Mutating a nanobody against a Thermotogae PPC domain-containing protein

The target is a PPC domain-containing protein from Thermotogae: MIYREDERILFIRMDDGENFVENLEKVLREAGVTSGVIISGVGMLRDLEIGWFNVEKMVYEKEQISVPHELVSISGNISLLEGNPFPHMHVSHAGPSRALSGGHLFSGIVCNTVELFILKAPLLELKRVASKGFKALE

The starting nanobody, numbered sequentially along its chain, is: QVQLVESGGALVQPGGSLRLSCAASGFTLSKKSVRWYRQAPGKEREWVAGMSGVGGITSYEDSVKGRFTISRDDARNTVYLQMNSLKPEDTAVYYCNVLLGVHYWGQGTQVTVSS

Co-folded model of the target and the binder:
Amino acid sequence: MIYREDERILFIRMDDGENFVENLEKVLREAGVTSGVIISGVGMLRDLEIGWFNVEKMVYEKEQISVPHELVSISGNISLLEGNPFPHMHVSHAGPSRALSGGHLFSGIVCNTVELFILKAPLLELKRVASKGFKALE
Amino acid sequence: QVQLVESGGALVQPGGSLRLSCAASGFTLSKKSVRWYRQAPGKEREWVAGMSGVGGITSYEDSVKGRFTISRDDARNTVYLQMNSLKPEDTAVYYCNVLLGVHYWGQGTQVTVSS
Repeated sequence: MIYREDERILFIRMDDGENFVENLEKVLREAGVTSGVIISGVGMLRDLEIGWFNVEKMVYEKEQISVPHELVSISGNISLLEGNPFPHMHVSHAGPSRALSGGHLFSGIVCNTVELFILKAPLLELKRVASKGFKALE
Repeated sequence: QVQLVESGGALVQPGGSLRLSCAASGFTLSKKSVRWYRQAPGKEREWVAGMSGVGGITSYEDSVKGRFTISRDDARNTVYLQMNSLKPEDTAVYYCNVLLGVHYWGQGTQVTVSS
């Protein structure tokens, strides 16, 4: 894994076999990104854990996807949860069939590479608080 | 011109303490993110601790958490690293860093932990 930054942008390249969420959280701590926006991310992920929030049950329903999928898009934001940088991310992804799927990203392993760009927005001072089975942004 | 000057590095015994200082000039330190890095012989430079400019949020590398404390004195334009319970593996040149469009580094200060 490598990362580079200027005052506004954080670039991260992750390598094959790296834990996507753990490495992202590590870089966010090292670069001091306490509030931000995920601008783009492309690459491949395997061993995906994807969720859908069931509003009737007020819980996430999770799916495990072991085979590699193209990371077609990622949207998300960075905020503080209990004083730590916390990435909230949704992805779209496609497997060998090219069928598109997606949801809330809980975990994944980098397959081949992932390239990620983040806009830093420190003056927003975004925080997460517990709300009705999920963590709302304030 | 932007300048960072580290000081306070010394030879200490295991279990000892040191306080490093980073004096900044050519810019106002207030509201800037600041970081400490270290480089041991034959190793890559590694992040040690950071403090955000907005909100003063501190973070630490796992091996120093609970032993090291980053702080700042904006009136003196200075950042500090208090290092307690020092171990031989803490032996390194310590650098402070700020990002002002590009990364600025000090010259570093040598910390040696040896019996």

All structures and binding effects here are model predictions, and experiments might show something different.

Q: Binder R35, in CDR1, forms a salt bridge with target E5, rests against A31 and hydrogen bonds to its backbone, while lying near the like charge of target K120. Does R35S affect binding?

A: It seems to: predicted binding weakens, and the starting design remains the parent. Serine cannot be placed reliably, so its contacts are unknown. Arginine's long reach and polar bonds probably outweigh any repulsion from K120.

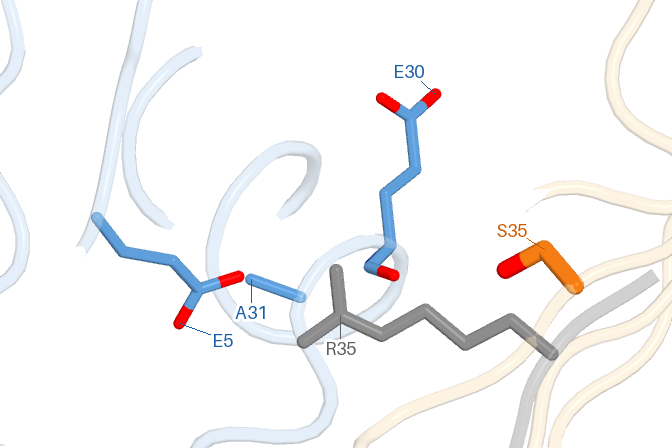
R35S is shown with the old side chain in gray, the new one in orange, and target E5, E30 and A31 in blue. Throughout, dashed lines are the polar contacts of just the one model drawn; the text counts only contacts that most of the models share.

Q: Consider L100K, at a CDR3 leucine that only grazes target E7. Does it raise, lower or preserve binding?

A: It raises predicted binding, and this variant becomes the parent. Lysine also just grazes E7, with no salt bridge, while neighboring binder L99 gains contact with E7. A small adjustment of the loop may be responsible, since the contacts at position 100 itself explain little.

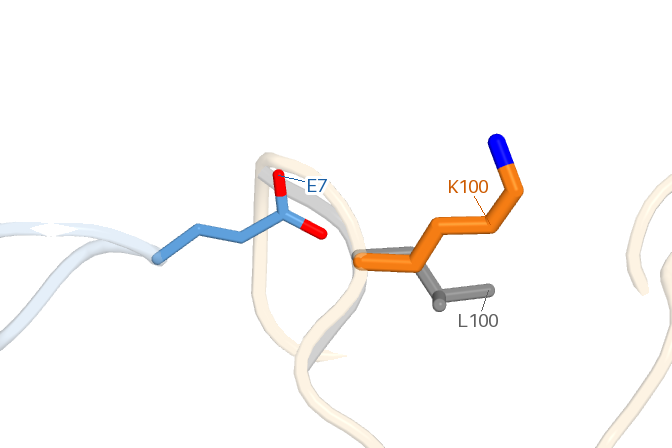
L100K is shown beside target E7.

Q: Binder G55, in CDR2, lightly brushes target E125. Should G55A be carried forward?

A: No; it is predicted to undermine binding. Alanine makes only faint contact with target T34 and L80. The loop may depend on glycine's small size or backbone freedom.

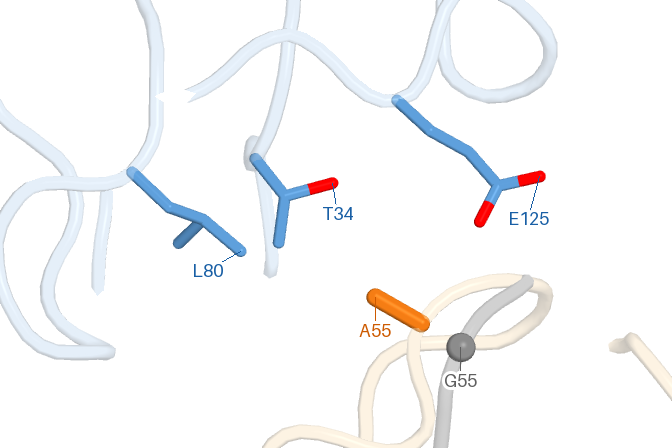
G55A is shown with target T34, L80 and E125.

Q: Binder S59, in CDR2, hydrogen bonds to the backbone of target R29. Is S59F a gain, a loss or neutral for binding?

A: A large predicted gain, and the mutation joins L100K in the parent. Phenylalanine gives up the hydrogen bond and lies against target R29, G32, T34 and P85. Its ring probably covers a patch that serine leaves open, where proline, glycine and the carbon portions of arginine and threonine can all offer nonpolar surface.

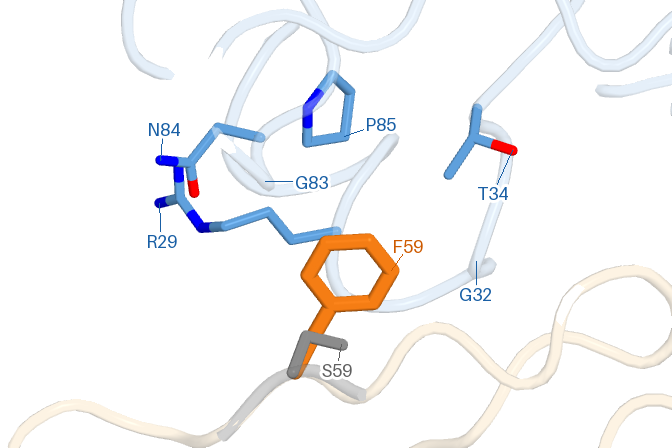
S59F is shown among target R29, G32, T34, G83, N84 and P85.

Q: Binder G101, in CDR3, hydrogen bonds through its backbone to target E7. Does G101I change how the nanobody binds?

A: It appears to: modelled binding weakens, so glycine stays. Isoleucine merely skims target D6 and E7, the hydrogen bond disappears, and binder I57 loses contact with target T34. A bulky, branched residue may prevent the backbone shape that the bond requires.

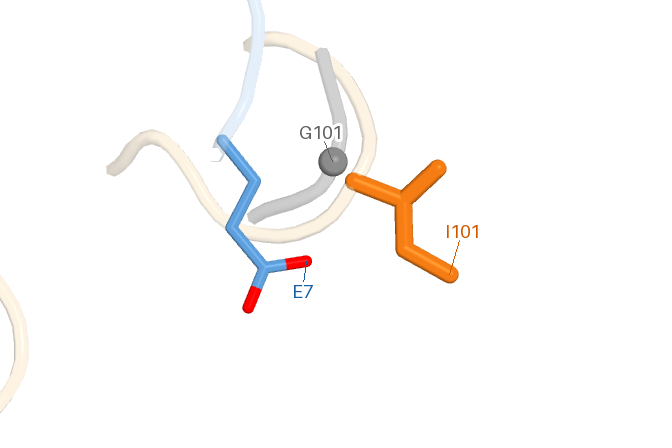
G101I is shown beside target E7.

Q: Take V54N, at a CDR2 valine that sits against target P122, L123 and E125. Does binding rise, fall or hold?

A: It falls in the prediction, and the parent keeps valine. Asparagine retains these neighbors and adds hydrogen bonds to E125 and the backbone of P122, so the contacts alone do not explain the loss. One possibility is that stripping water from the amide costs more than the new bonds repay.

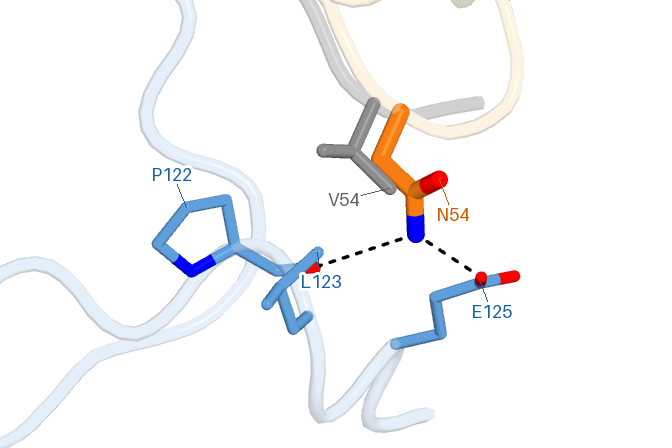
V54N is shown with target P122, L123 and E125.

Q: Binder S33, in CDR1, makes glancing contact with target A31. Does S33D belong in the design?

A: Yes; it is predicted to boost binding, and it joins S59F + L100K in the parent. Aspartate makes only light contact with target A31 and G32, which leaves the cause unclear. Its negative charge might help position nearby binder R35, though that is conjecture.

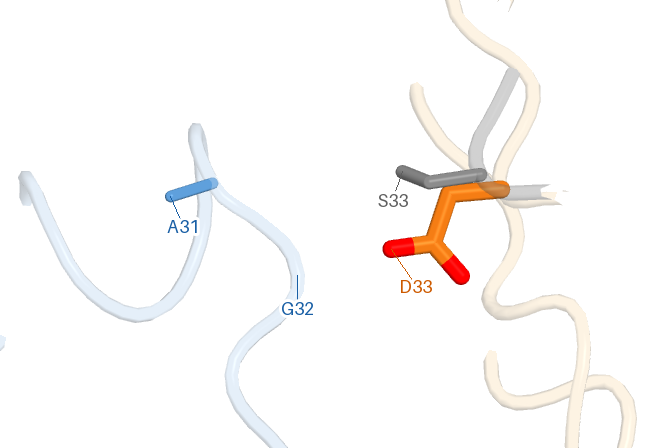
S33D is shown with target A31 and G32.

Q: Binder I57, in CDR2, leans on target T34 and L80. Does the I57L trial count as a gain, a loss or neutral?

A: A predicted loss, so isoleucine stays. Leucine reaches the same target residues, but binder F59 loses contact with target G32. Moving the side chain's branch point away from the backbone may disturb the seating of the nearby ring.

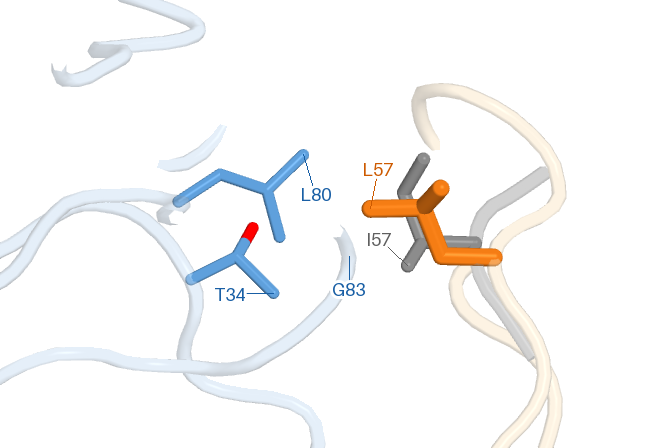
I57L is shown with target T34, L80 and G83.

Q: I57V shortens the same isoleucine, which lies against target T34 and L80. Does this affect binding?

A: It does not appear to in the model, and the parent is unchanged. Valine still meets T34 and L80. Like isoleucine, and unlike leucine, it branches at the first side-chain carbon, suggesting that shape matters more here than length.

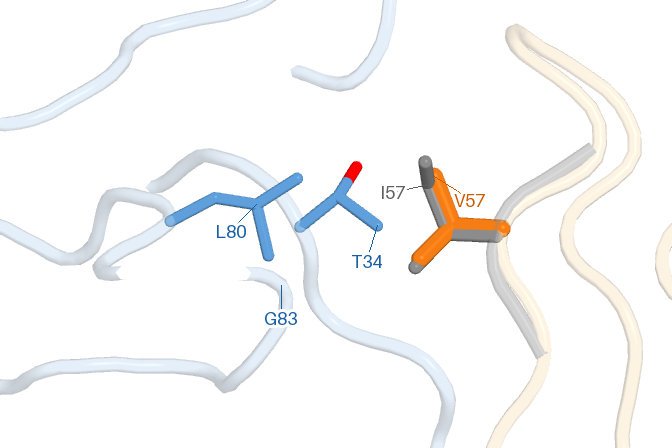
I57V is shown with target T34, L80 and G83.

Q: Consider L29I, at a binder CDR1 residue with no lasting target contact. Does it strengthen, weaken or preserve binding?

A: It preserves predicted binding and is not carried forward. Isoleucine makes no lasting contact either. Exchanging similar hydrophobic residues away from the interface probably leaves the binding surface as it is.

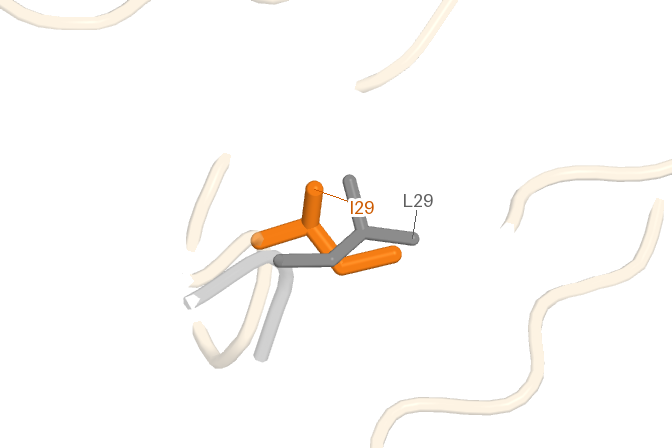
L29I is shown with no target residue close enough to draw.

Q: Binder K32, also in CDR1, has no consistent partner on the target. Should K32R be adopted?

A: It is optional; predicted binding is about the same, and the parent keeps lysine. Arginine does form a salt bridge with target E7. The cost of immobilizing a long side chain and displacing water from both charges may cancel the attraction.

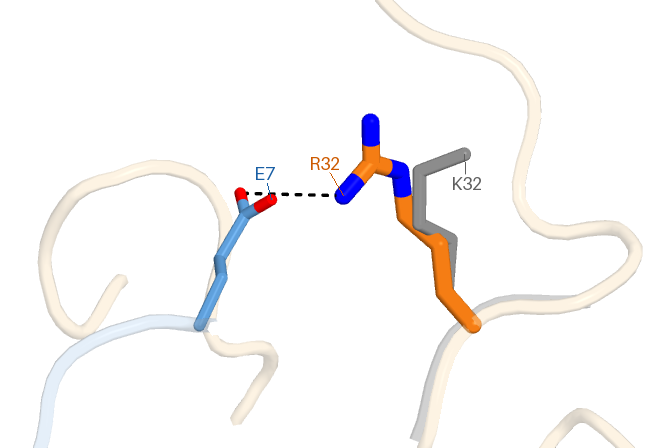
K32R is shown beside target E7.

Q: Binder K100 sits just within reach of target E7. Is K100V a gain, a loss or neutral?

A: Neutral in the prediction, so lysine remains. Valine makes the same marginal contact. Since an uncharged residue does about as well, the earlier benefit of L100K probably owes more to replacing leucine than to adding a positive charge.

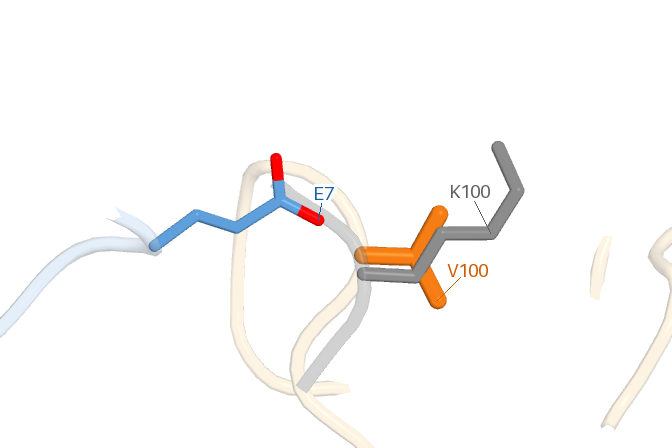
K100V is shown beside target E7.

Q: Binder S52, in CDR2, brushes target G32 and T34. Does S52P make a difference to binding?

A: Apparently not: computed binding holds about level, and serine stays. Proline settles against G32 and binder I57 gains contact with target G83, but I57 parts from target T34 and binder V54 from target L123. These gains and losses plausibly offset each other.

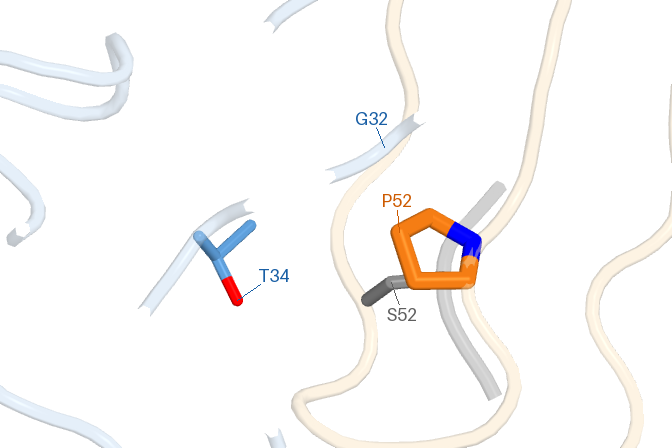
S52P is shown with target G32 and T34.

Q: Take G55T, at the CDR2 glycine that grazes target E125. Does it raise, lower or preserve binding?

A: It lowers predicted binding and is dropped. Threonine only skims target T34, P122 and E125, while binder V54 loses its contact with E125. With both alanine and threonine faring worse, the likely lesson is that this part of the loop accommodates a side chain poorly.

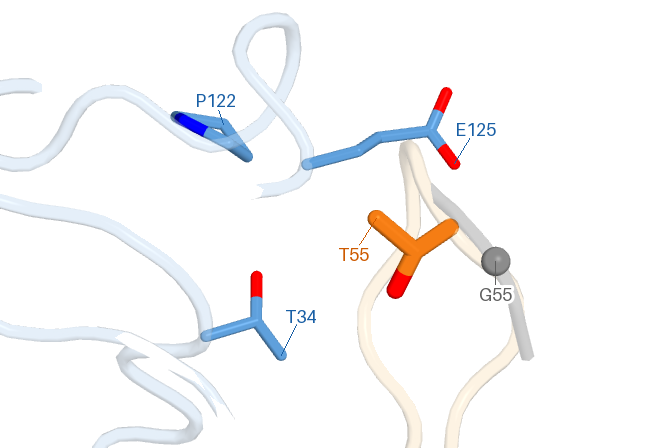
G55T is shown with target T34, P122 and E125.

Q: Binder F59 lies across target R29, G32, T34 and P85. Should F59Y go into the design?

A: No; it is predicted to undermine binding severely, and phenylalanine stays. Tyrosine keeps the contacts with R29 and P85 but loses G32 and T34. Its added hydroxyl may lack room or a polar partner, pushing the ring out of position.

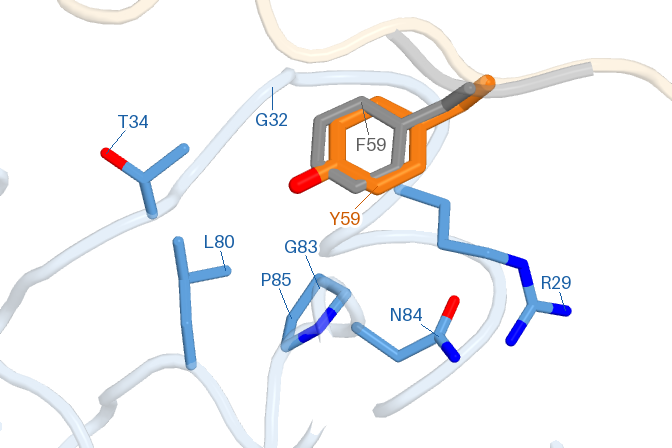
F59Y is shown among target R29, G32, T34, L80, G83, N84 and P85.

Q: S52R replaces the CDR2 serine that lightly meets target G32 and T34. Is this trial a gain, a loss or neutral?

A: A loss in the model, leaving the parent as it is. Arginine rests on G32 and hydrogen bonds to its backbone and to T34. However, binder V54, I57 and F59 lose contact with target P122, T34 and G32, respectively. The large side chain seems to make its own bonds by crowding out its neighbors.

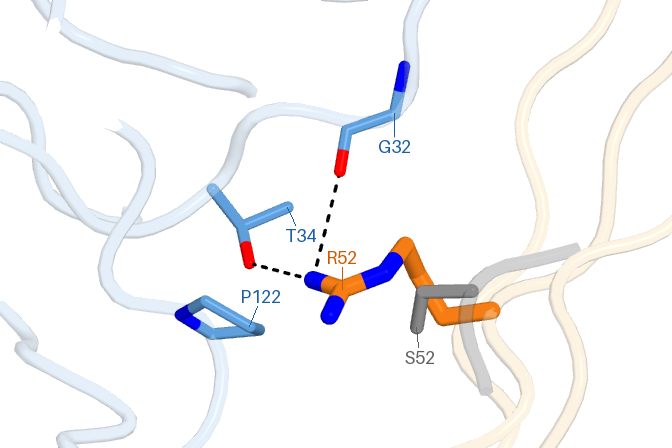
S52R is shown with target G32, T34 and P122.

Q: Binder L99, in CDR3, nestles against target E5, D6 and E7. Does L99N affect binding?

A: It seems to: predicted binding weakens, and leucine is retained. Asparagine trades that broad contact for a hydrogen bond to the backbone of D6. Although this stretch of the target is acidic, its backbone and side-chain carbons probably offer a surface that leucine covers better.

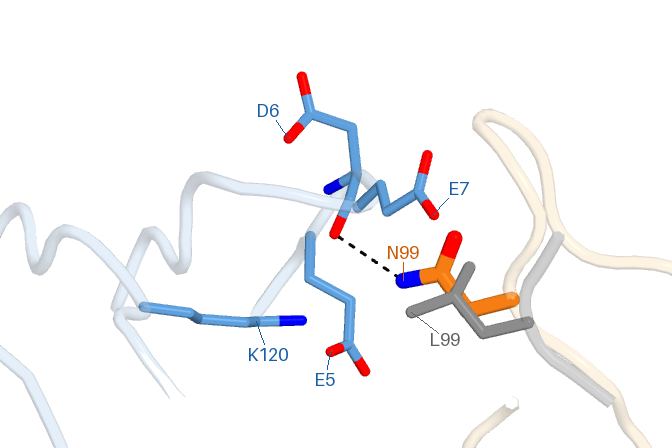
L99N is shown with target E5, D6, E7 and K120.

Q: Consider F59S, which restores the starting residue where the binder's ring meets target R29, G32, T34 and P85. Does binding rise, fall or hold?

A: It is predicted to fall, so the parent keeps phenylalanine. Serine recovers the hydrogen bond to the backbone of R29 but gives up the ring's contacts. Covering this patch again appears to be worth more than the polar bond.

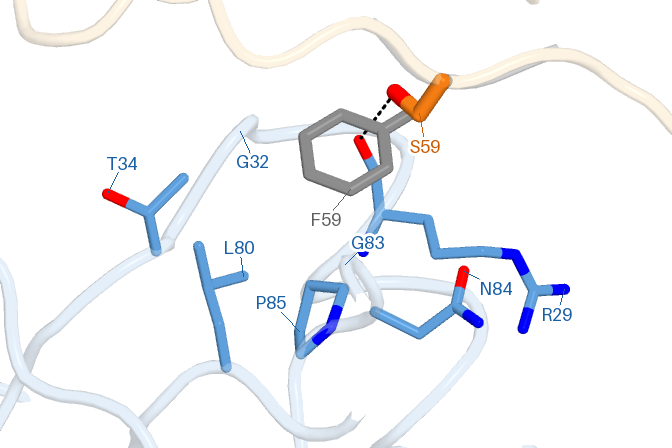
F59S is shown among target R29, G32, T34, L80, G83, N84 and P85.

The best design overall is S33D + S59F + L100K, which is predicted to bind far better than the start and has a confidently modelled interface. Its sequence is: QVQLVESGGALVQPGGSLRLSCAASGFTLSKKDVRWYRQAPGKEREWVAGMSGVGGITFYEDSVKGRFTISRDDARNTVYLQMNSLKPEDTAVYYCNVLKGVHYWGQGTQVTVSS

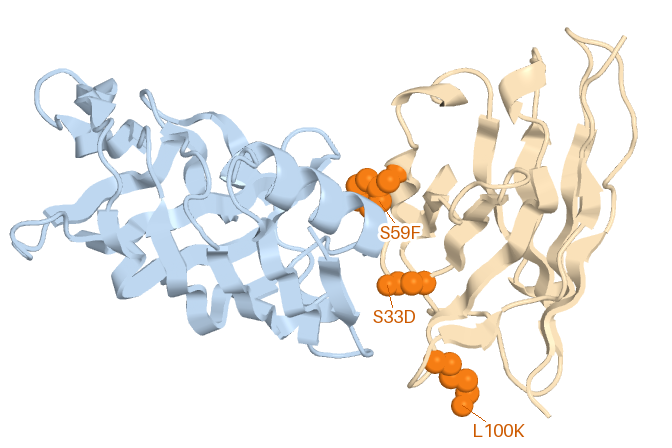
The whole final complex is shown with the target in pale blue, the binder in pale orange, and the side chains that differ from the start as orange spheres.

For this target, the predictions favor a closely fitted, nonpolar CDR2. That means phenylalanine at binder position 59 over target R29, G32, T34 and P85, isoleucine or valine at 57 against target T34 and L80, and valine at 54 against target P122, L123 and E125. Within that loop, they favor glycine at 55 and a compact residue such as serine or proline at 52.

Along target E5 to E7, the predictions favor binder R35 for its salt bridge, L99 for its broad contact and G101 for its backbone hydrogen bond. Aspartate at binder position 33 and lysine or valine at 100 also do well, for less clear reasons. Binder W47 and H103 rest on target E30 and E5, respectively, but no trial tests them.

The changes to avoid, by these predictions, are a hydroxyl on the ring at 59, leucine at 57, side chains on the glycines at 55 and 101, and serine at 35. New hydrogen bonds are also a poor trade here when they replace a well-fitted nonpolar side chain or displace its neighbors.